Engineer: What stands out at this site is a tryptophan, sitting in a loop of the target just after a helix that carries several arginines. The target is an XRE family transcriptional regulator, and the chain shown may be one domain of it. The binder is an antibody Fv, heavy chain HC and light chain LC, each numbered sequentially from its first residue.

Target sequence: MSGEESTRLARALIEFREAEGISERELARRTWLSEATIRTFERDRGDLPTPTVARSFEEVLGWAPGSIKTAPSEAMGREASADSPMDLE

Starting binder: VH: EVQLQQSGTVLARPGTSVKMSCKASGYTFTYYIAHWVKQRPGQGLEWIGSIYPLSGETNYKQKFKGKAKLTAVTSASTAYMEVNSLTNEDSAVYYCTRFSQSKGIDYWGQGTLVTVSA VL: DIQMTQTTSSLSASLGDRVTIGCRASQDFDDHYNWYQQKPDGAVRLLIYYVDKLESGVPSRFSGSGSGTHFSLTISNLEQEDIGTYFCHQMDPDSSTFGSGTKLEIK

Folding the sequences together gives this model.
């Protein structure tokens, strides 16, 4: 399941870059992410992006917010309703 | 028209906490990351941290971990920041901002003044 | 630790002057640099995003330039309304750093 999602993202990013005729550096510029982050998800090692990284990809791809499957950030994940704060480590 | 309306001035005692609000309008609140910024009198701007309301994910500058707490209530389109264990060093104007994936931080609230005095 | 250095803390200039404010990043951030203006009343607005893109509603006398770790904001034909403090800024979705600011006064 997660392998299919990471492959779909990787393919979408590569196809977008090629269709736009832009480099990995230019995609990094457009997403406010590093080139290293772009390469990580294009090379597809099975990892899913955090919600904030996914949001950058959704914006550049023209996809609805929340449509990319995500993994929790290094911080503690969200535990409850929107009114519940997350603890920090 | 994008607006970030922040709560009013707070006069607080040392050792207490303050919770301030930032109500968003004119855009879909859950689609944009909110950032909080501190400015002490006569000083520059200092980033505190961020929250993505759709996921609840937060990130903090190291010095504010455990000091500031960012939350969001999506049904009210409102972000909150709580600053605990107040000292004189916490007397500042606190700004909430919107991060746009196309421009970076593009809209600022009017700021909330917090004054901590004995 | 990321640092954004504005070595000029204050600047005094005359109406009509051309003013340049410099900024240096401690490392390269793929041109993720913005400039902000803070008016004397505390209001902050975006002037320039992504090194050299002018924000809507900002007068064309403002411009940005630079690459790598060195970049600048230029104000041509200085006007009274340009009084304020100018901050360079680096960010990504997870972090944000402002320069120390350059206060601009009209003499």
């Amino acid at each position: 399941m997660s392998g299919e999602e990471s492959t779909r993202l990787a393919r979408a990013l590569i196809e977008f870059r090629e269709a736009e005729g832009i480099s990995e550096r230019e995609l990094a510029r457009r997403t406010w992410l590093s080139e290293a982050t772009i390469r990580t998800f294009e090379r597809d090692r099975g990892d899913l992006p955090t919600p904030t990284v996914a949001r950058s990809f959704e914006e550049v791809l023209g996809w609805a917010p929340g449509s990319i499957k995500t993994a929790p950030s290094e911080a503690m994940g969200r535990e409850a309703s929107a009114d519940s704060p997350m603890d920090l480590e | 028209e994008v607006q970030l309306q922040q709560s009013g001035t707070v006069l607080a005692r040392p050792g207490t906490s303050v919770k301030m609000s930032c109500k968003a309008s004119g855009y879909t609140f859950t689609y944009y990351i909110a950032h909080w910024v501190k400015q002490r009198p006569g000083q520059g701007l200092e980033w505190i941290g961020s929250i993505y309301p759709l996921s609840g994910e937060t990130n903090y500058k190291q010095k504010f971990k455990g000091k500031a707490k960012l939350t969001a209530v999506t049904s009210a389109s409102t972000a909150y920041m709580e600053v605990n264990s107040l000292t004189n060093e916490d007397s500042a104007v606190y700004y909430c901002t919107r991060f746009s994936q196309s421009k970076g931080i593009d809209y600022w609230g009017q700021g909330t003044l917090v004054t901590v005095s004995a | 630790d990321i640092q954004m250095t504005q070595t000029t803390s204050s600047l005094s200039a005359s109406l009509g002057d051309r003013v340049t404010i410099g900024c240096r990043a401690s490392q390269d951030f793929d041109d993720h640099y913005n400039w902000y203006q803070q008016k004397p009343d505390g209001a902050v607005r975006l002037l320039i995003y992504y090194v050299d893109k002018l924000e809507s509603g900002v007068p064309s006398r403002f411009s940005g330039s630079g690459s790598g770790t060195h970049f600048s904001l230029t104000i041509s034909n200085l006007e009274q309304e340009d009084i304020g403090t100018y901050f360079c800024h680096q960010m990504d979705p997870d972090s944000s750093t402002f320069g120390s600011g350059t206060k601009l006064e009209i003499k």

Analyst: One caution first: every structure and outcome here is computed, the verdicts coming from how a structure prediction model rates the interface and not from any assay. The tryptophan is the target's Trp32. In the starting model, HC Phe99, LC His32, LC Tyr50 and LC Met91 all pack against it, while HC Tyr52 and HC Leu54 cover a second patch around the target's Pro51 and Pro65.

Engineer: Start in the first light-chain loop, CDR-L1. Would glutamine in place of LC His32 tighten or loosen the grip on the target?

Analyst: Loosen it, by a large predicted margin, so the starting design remains the incumbent. His32 hydrogen-bonds to the backbone of the target's Ala28 and Arg29 and packs on Arg29, Trp32 and Leu33. With glutamine, the model no longer places the interface with confidence. Glutamine is polar too, so polarity alone seems not to be enough here; the loss of the aromatic ring may matter.

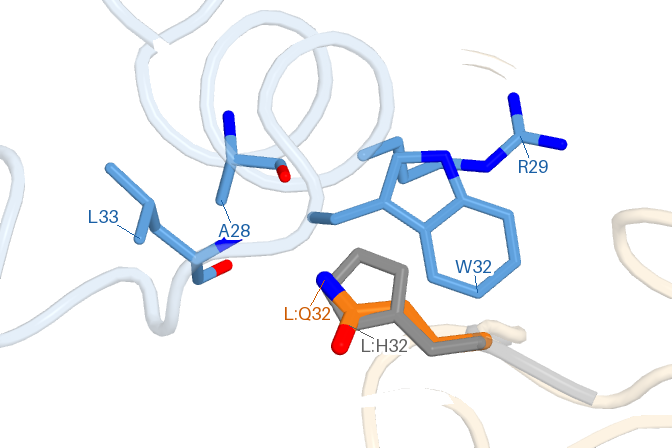
Close-up of glutamine (orange) in place of LC His32 (gray), laid onto the earlier design's pose, with the target's Ala28, Arg29, Trp32 and Leu33 in blue. Only one of the repeated predictions is pictured each time, with dashes for its possible hydrogen bonds; some don't hold up in repeat predictions, and the text doesn't count them.

Engineer: Then keep a ring. Does the variant with phenylalanine in place of LC His32 outperform the incumbent at binding?

Analyst: No, it is predicted to underperform, again by a wide margin, and the incumbent stays. Phenylalanine could still stack on Trp32, but its side chain cannot replace histidine's hydrogen bonds to the target's backbone, and the model again finds no pose it trusts. Taken together, the two variants suggest that in this context histidine's mix of ring and polarity is what counts.

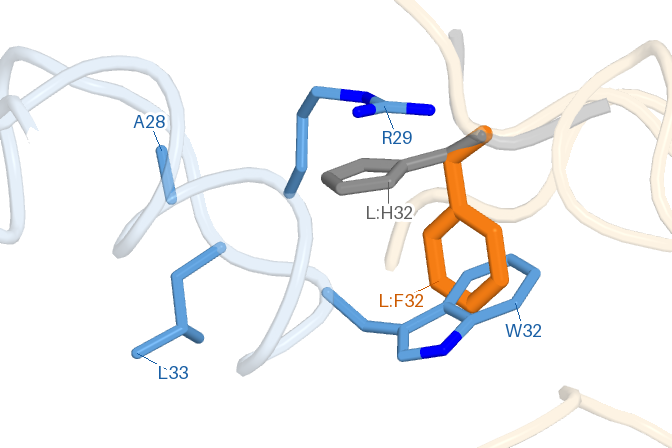
Close-up of phenylalanine in place of LC His32, laid onto the earlier design's pose, beside the target's Ala28, Arg29, Trp32 and Leu33.

Engineer: Over to the heavy chain's second loop, CDR-H2. Characterise the effect of proline in place of HC Tyr52 on binding to the target.

Analyst: Unfavourable: binding is predicted to suffer badly, and the incumbent is unchanged. Tyr52 lays its ring over the target's Pro51, Thr52 and Arg55. Proline leaves the interface without a reliable predicted position. It is much smaller and not aromatic, so it probably cannot cover that patch.

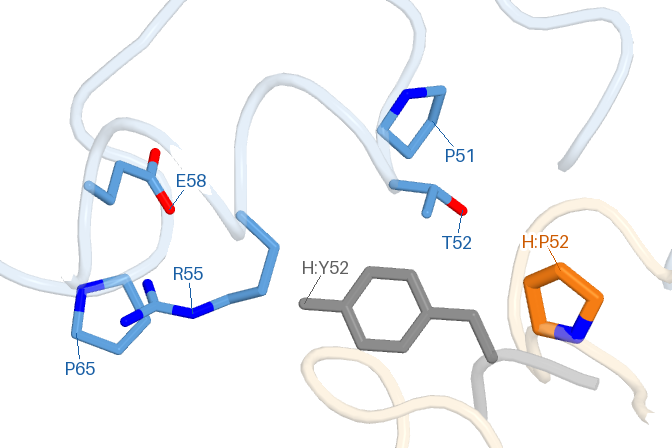
Close-up of proline in place of HC Tyr52, with the target's Pro51, Thr52, Arg55, Glu58 and Pro65.

Engineer: Same loop, further along. Is asparagine in place of HC Thr58 expected to increase the affinity of the binder for the target?

Analyst: No; no real change is expected, so the incumbent holds its place. Thr58 has no steady contact with the target, and Asn58 manages only a marginal one with the target's Gly77, although the modelled pose shifts. Swapping one small polar residue for another at the rim appears to matter little.

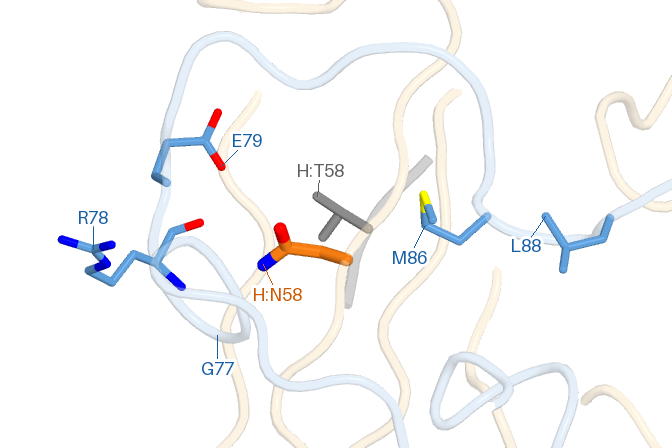
Close-up of asparagine in place of HC Thr58, with the target's Gly77, Arg78, Glu79, Met86 and Leu88.

Engineer: Now CDR-H3. What happens to binding if we go with proline in place of HC Lys103?

Analyst: It gets much weaker, according to the prediction, and the incumbent stays. The direct contacts don't explain this: lysine and proline alike only graze the target's Trp32. The pose does move, and proline is rigid, so the substitution may disturb the shape of a loop whose Phe99 and Gln101 do touch the target.

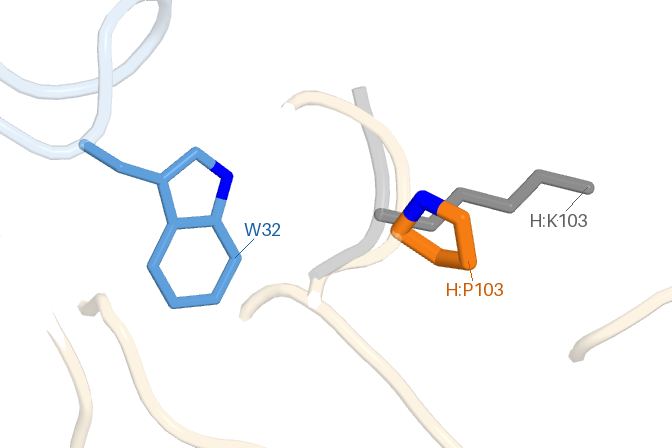
Close-up of proline in place of HC Lys103, near the target's Trp32.

Engineer: Back to CDR-H2. Would valine in place of HC Leu54 tighten or loosen the grip?

Analyst: Loosen it, and the predicted loss is large; the incumbent is kept. Leu54 packs on the target's Pro65. Valine is just as greasy but shorter, and with it the model loses confidence in the whole pose. The likeliest reading is that reach matters here as well as hydrophobicity.

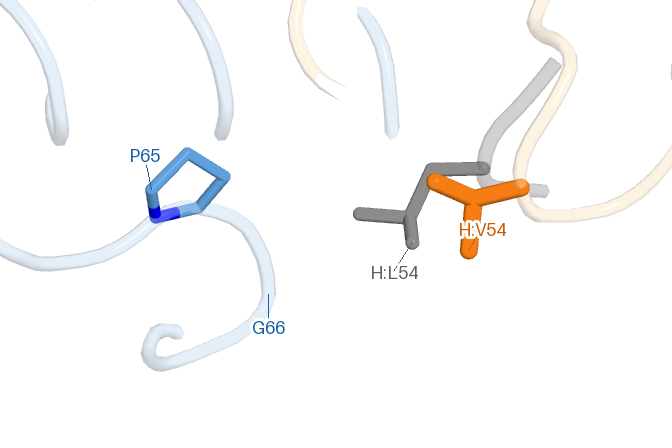
Close-up of valine in place of HC Leu54, laid onto the earlier design's pose, with the target's Pro65 and Gly66.

Engineer: On to the light chain's third loop, CDR-L3. Does the variant with valine in place of LC Pro93 outperform the incumbent?

Analyst: Yes, it is predicted to outperform, and it becomes the new incumbent. Pro93 only packs on the target's Leu33. Val93 keeps that contact, adds Thr52 and Val53, and forms a backbone-to-backbone hydrogen bond with Trp32. Proline's backbone is more limited in hydrogen bonding, which may be why that bond appears only now. The pose shifts, and HC Tyr52 gives up its packing on Thr52 in exchange.

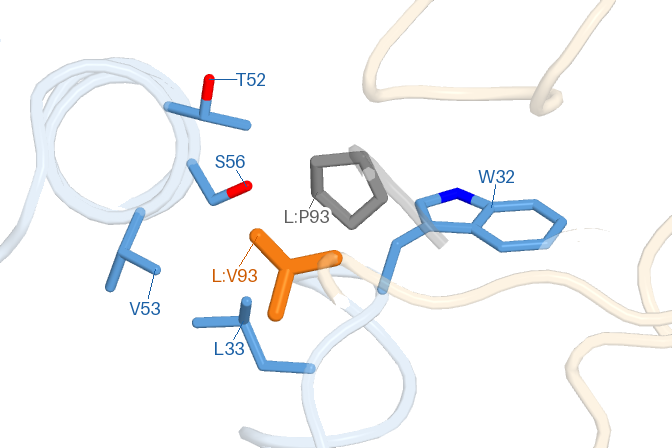
Close-up of valine in place of LC Pro93, with the target's Trp32, Leu33, Thr52, Val53 and Ser56.

Engineer: With Val93 carried forward, characterise the effect of glycine in place of LC Asp31, in CDR-L1.

Analyst: Unfavourable: binding is predicted to suffer, plainly though not drastically, and the incumbent stands. Asp31 forms salt bridges with the target's Arg25 and Arg29. Gly31 has no side chain to do so and merely brushes Arg29. Losing a negative charge that faces two arginines is a natural explanation.

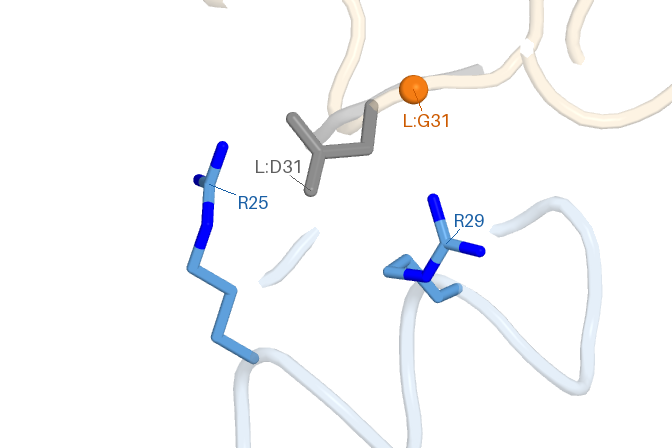
Close-up of glycine in place of LC Asp31, with the target's Arg25 and Arg29.

Engineer: Next to Val93 sits another aspartate. Is tryptophan in place of LC Asp92 expected to increase affinity?

Analyst: Yes, an increase is expected, and this variant becomes the incumbent. Asp92 makes only slight contact with the target's Trp32, whereas Trp92 packs on Leu33 and Ser34. A large aromatic side chain offers more surface to bury, which probably helps. There are costs in the shifted pose: LC Asp31 loses its salt bridge with Arg25 and LC His32 its packing on Leu33, though LC Asp30 now packs on Arg25.

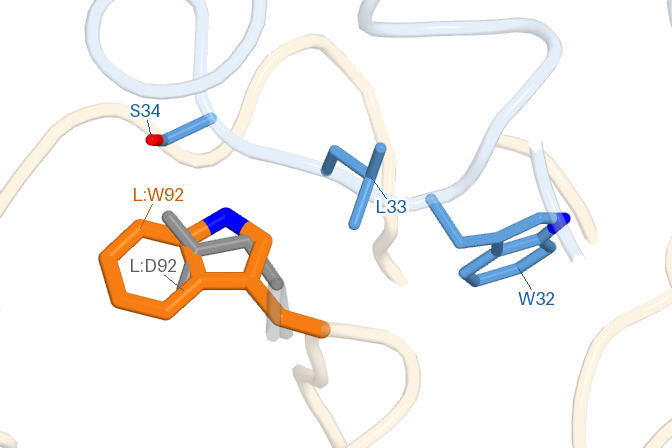
Close-up of tryptophan in place of LC Asp92, with the target's Trp32, Leu33 and Ser34.

Engineer: Does that position need something so big? What happens to binding if we go with threonine in place of LC Trp92?

Analyst: Nothing much; it is predicted to stay roughly the same, so the incumbent, with Trp92, is retained. Thr92 drops the packing on Leu33 and Ser34 and hardly meets Trp32. Its neighbours seem to make up for it: as the pose shifts, LC His32 regains Leu33 and LC Val93 packs on Trp32. So the bulk of tryptophan looks useful but not essential.

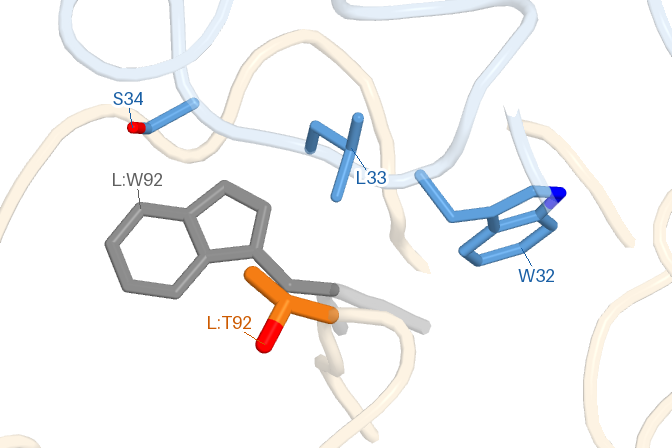
Close-up of threonine in place of LC Trp92, with the target's Trp32, Leu33 and Ser34.

Engineer: Returning to CDR-H2, would tyrosine in place of HC Glu57 tighten or loosen the grip?

Analyst: Neither, likely; the two are predicted to be about level, and the incumbent stays. Glu57 packs on the target's Pro51 and Thr52 and hydrogen-bonds to Thr52, through both its side chain and its backbone. Tyr57 loses those bonds but packs on Thr50, Pro51 and Thr52. Broader aromatic packing may simply offset the lost polar contacts.

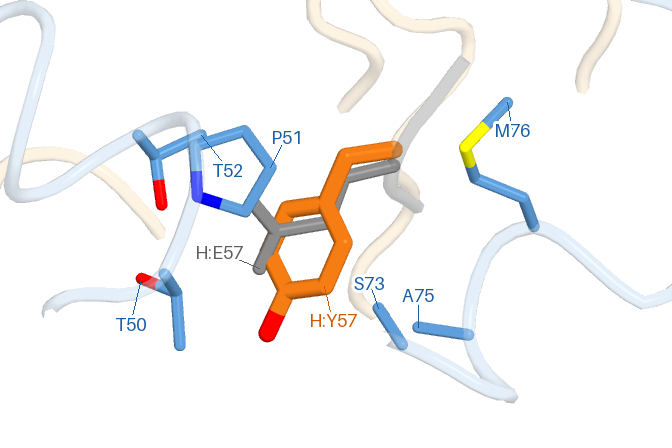
Close-up of tyrosine in place of HC Glu57, the old binder laid onto the new pose, with the target's Thr50, Pro51, Thr52, Ser73, Ala75 and Met76.

Engineer: And CDR-H3 again: does the variant with arginine in place of HC Lys103 outperform the incumbent?

Analyst: No, the prediction has them performing alike, and the incumbent is unchanged. Both side chains are long and positively charged, and both only skim the target's Trp32, even though the pose shifts. Since proline was costly here with equally little contact, the position seems to matter more for the loop than for its own touch on the target.

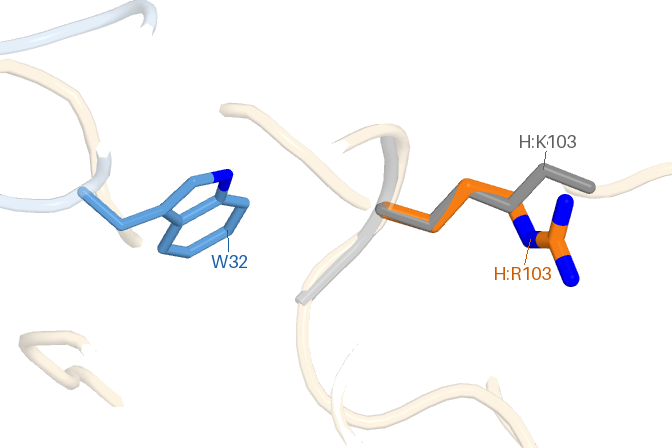
Close-up of arginine in place of HC Lys103, the old binder laid onto the new pose, near the target's Trp32.

Engineer: The incumbent now has Val93 and Trp92. Characterise the effect of glutamine in place of LC His32 on this background.

Analyst: Favourable this time: binding is predicted to improve, and Gln32 is carried forward in a new incumbent. Gln32 hydrogen-bonds to the backbone of the target's Ala28 and Leu33 and still packs on Arg29 and Trp32. The same substitution failed on the starting design, so its value depends on context. The remodelled CDR-L3 next door may make room for it, but nothing isolates whether Val93, Trp92 or both are responsible.

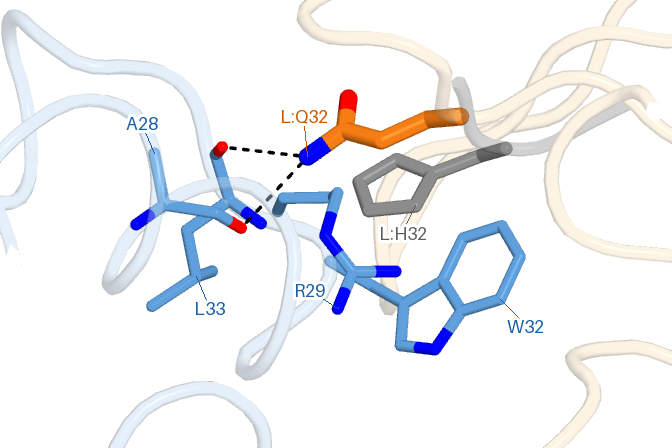
Close-up of glutamine in place of LC His32 on the later design, with the target's Ala28, Arg29, Trp32 and Leu33.

Engineer: Is histidine in place of HC Ile51, in CDR-H2, expected to increase the affinity?

Analyst: No; no change is expected, and the incumbent remains. Neither isoleucine nor histidine has a steady contact with the target, which fits a flat result.

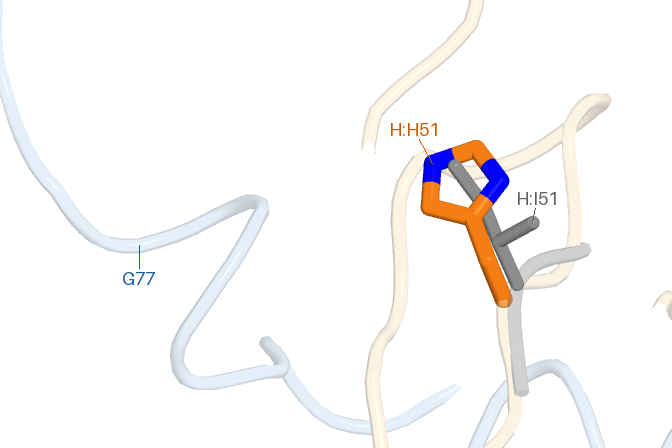
Close-up of histidine in place of HC Ile51, with the target's Gly77.

Engineer: What happens to binding if we go with aspartate in place of LC Trp92, now that Gln32 is present?

Analyst: It gets much weaker, by the model's estimate, so Trp92 stays. Trp92 packs on the target's Trp32, Leu33 and Ser34; Asp92 just grazes Trp32. The shifted pose also costs HC Gln101 its hydrogen bonds to the backbone of Arg30 and Thr31, and HC Ile33 its packing on Arg55. Threonine was tolerated here, on the earlier background, so aspartate's charge may be a problem beyond the missing bulk.

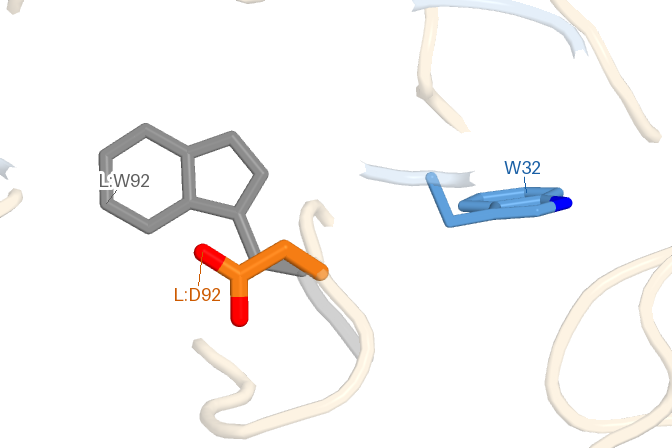
Close-up of aspartate in place of LC Trp92, the old binder laid onto the new pose, near the target's Trp32.

Engineer: Which design comes out best overall?

Analyst: The one carrying three light-chain substitutions: valine in place of Pro93, tryptophan in place of Asp92 and glutamine in place of His32. It is predicted to bind far better than the starting design, with a confidently modelled interface.

Final binder: VH: EVQLQQSGTVLARPGTSVKMSCKASGYTFTYYIAHWVKQRPGQGLEWIGSIYPLSGETNYKQKFKGKAKLTAVTSASTAYMEVNSLTNEDSAVYYCTRFSQSKGIDYWGQGTLVTVSA VL: DIQMTQTTSSLSASLGDRVTIGCRASQDFDDQYNWYQQKPDGAVRLLIYYVDKLESGVPSRFSGSGSGTHFSLTISNLEQEDIGTYFCHQMWVDSSTFGSGTKLEIK

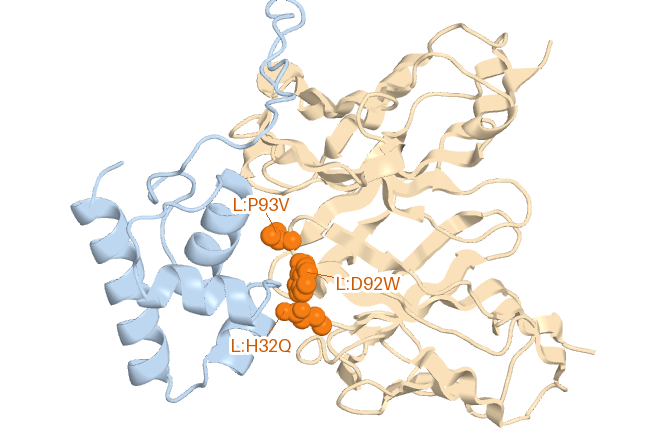
The whole final complex, target in pale blue and binder in pale orange, with the side chains that differ from the start as orange spheres.

Engineer: So what does this target want from a binder?

Analyst: The predictions favor a light chain that wraps around Trp32 and its neighbours. At LC 32 they favor a polar side chain that reaches the target's backbone: histidine at first, glutamine once CDR-L3 has changed. Phenylalanine did poorly, though it was tried only on the starting design. At LC 93 valine is favored over proline. At LC 92 tryptophan is favored, threonine is acceptable, and aspartate is best avoided. At LC 31 a negative charge facing the arginines is worth keeping.

On the heavy chain, they favor a broad aromatic at 52 and a full-length leucine at 54, against Pro51 and Pro65. Position 57 accepts glutamate or tyrosine, and 103 accepts lysine or arginine but not proline. Positions 51 and 58 seem to have little influence, at least for the single change tried at each. HC Phe99, HC Gln101, LC Tyr50 and LC Met91 also make modelled contacts around Trp32, but none was varied, so their importance is an inference from the pose alone.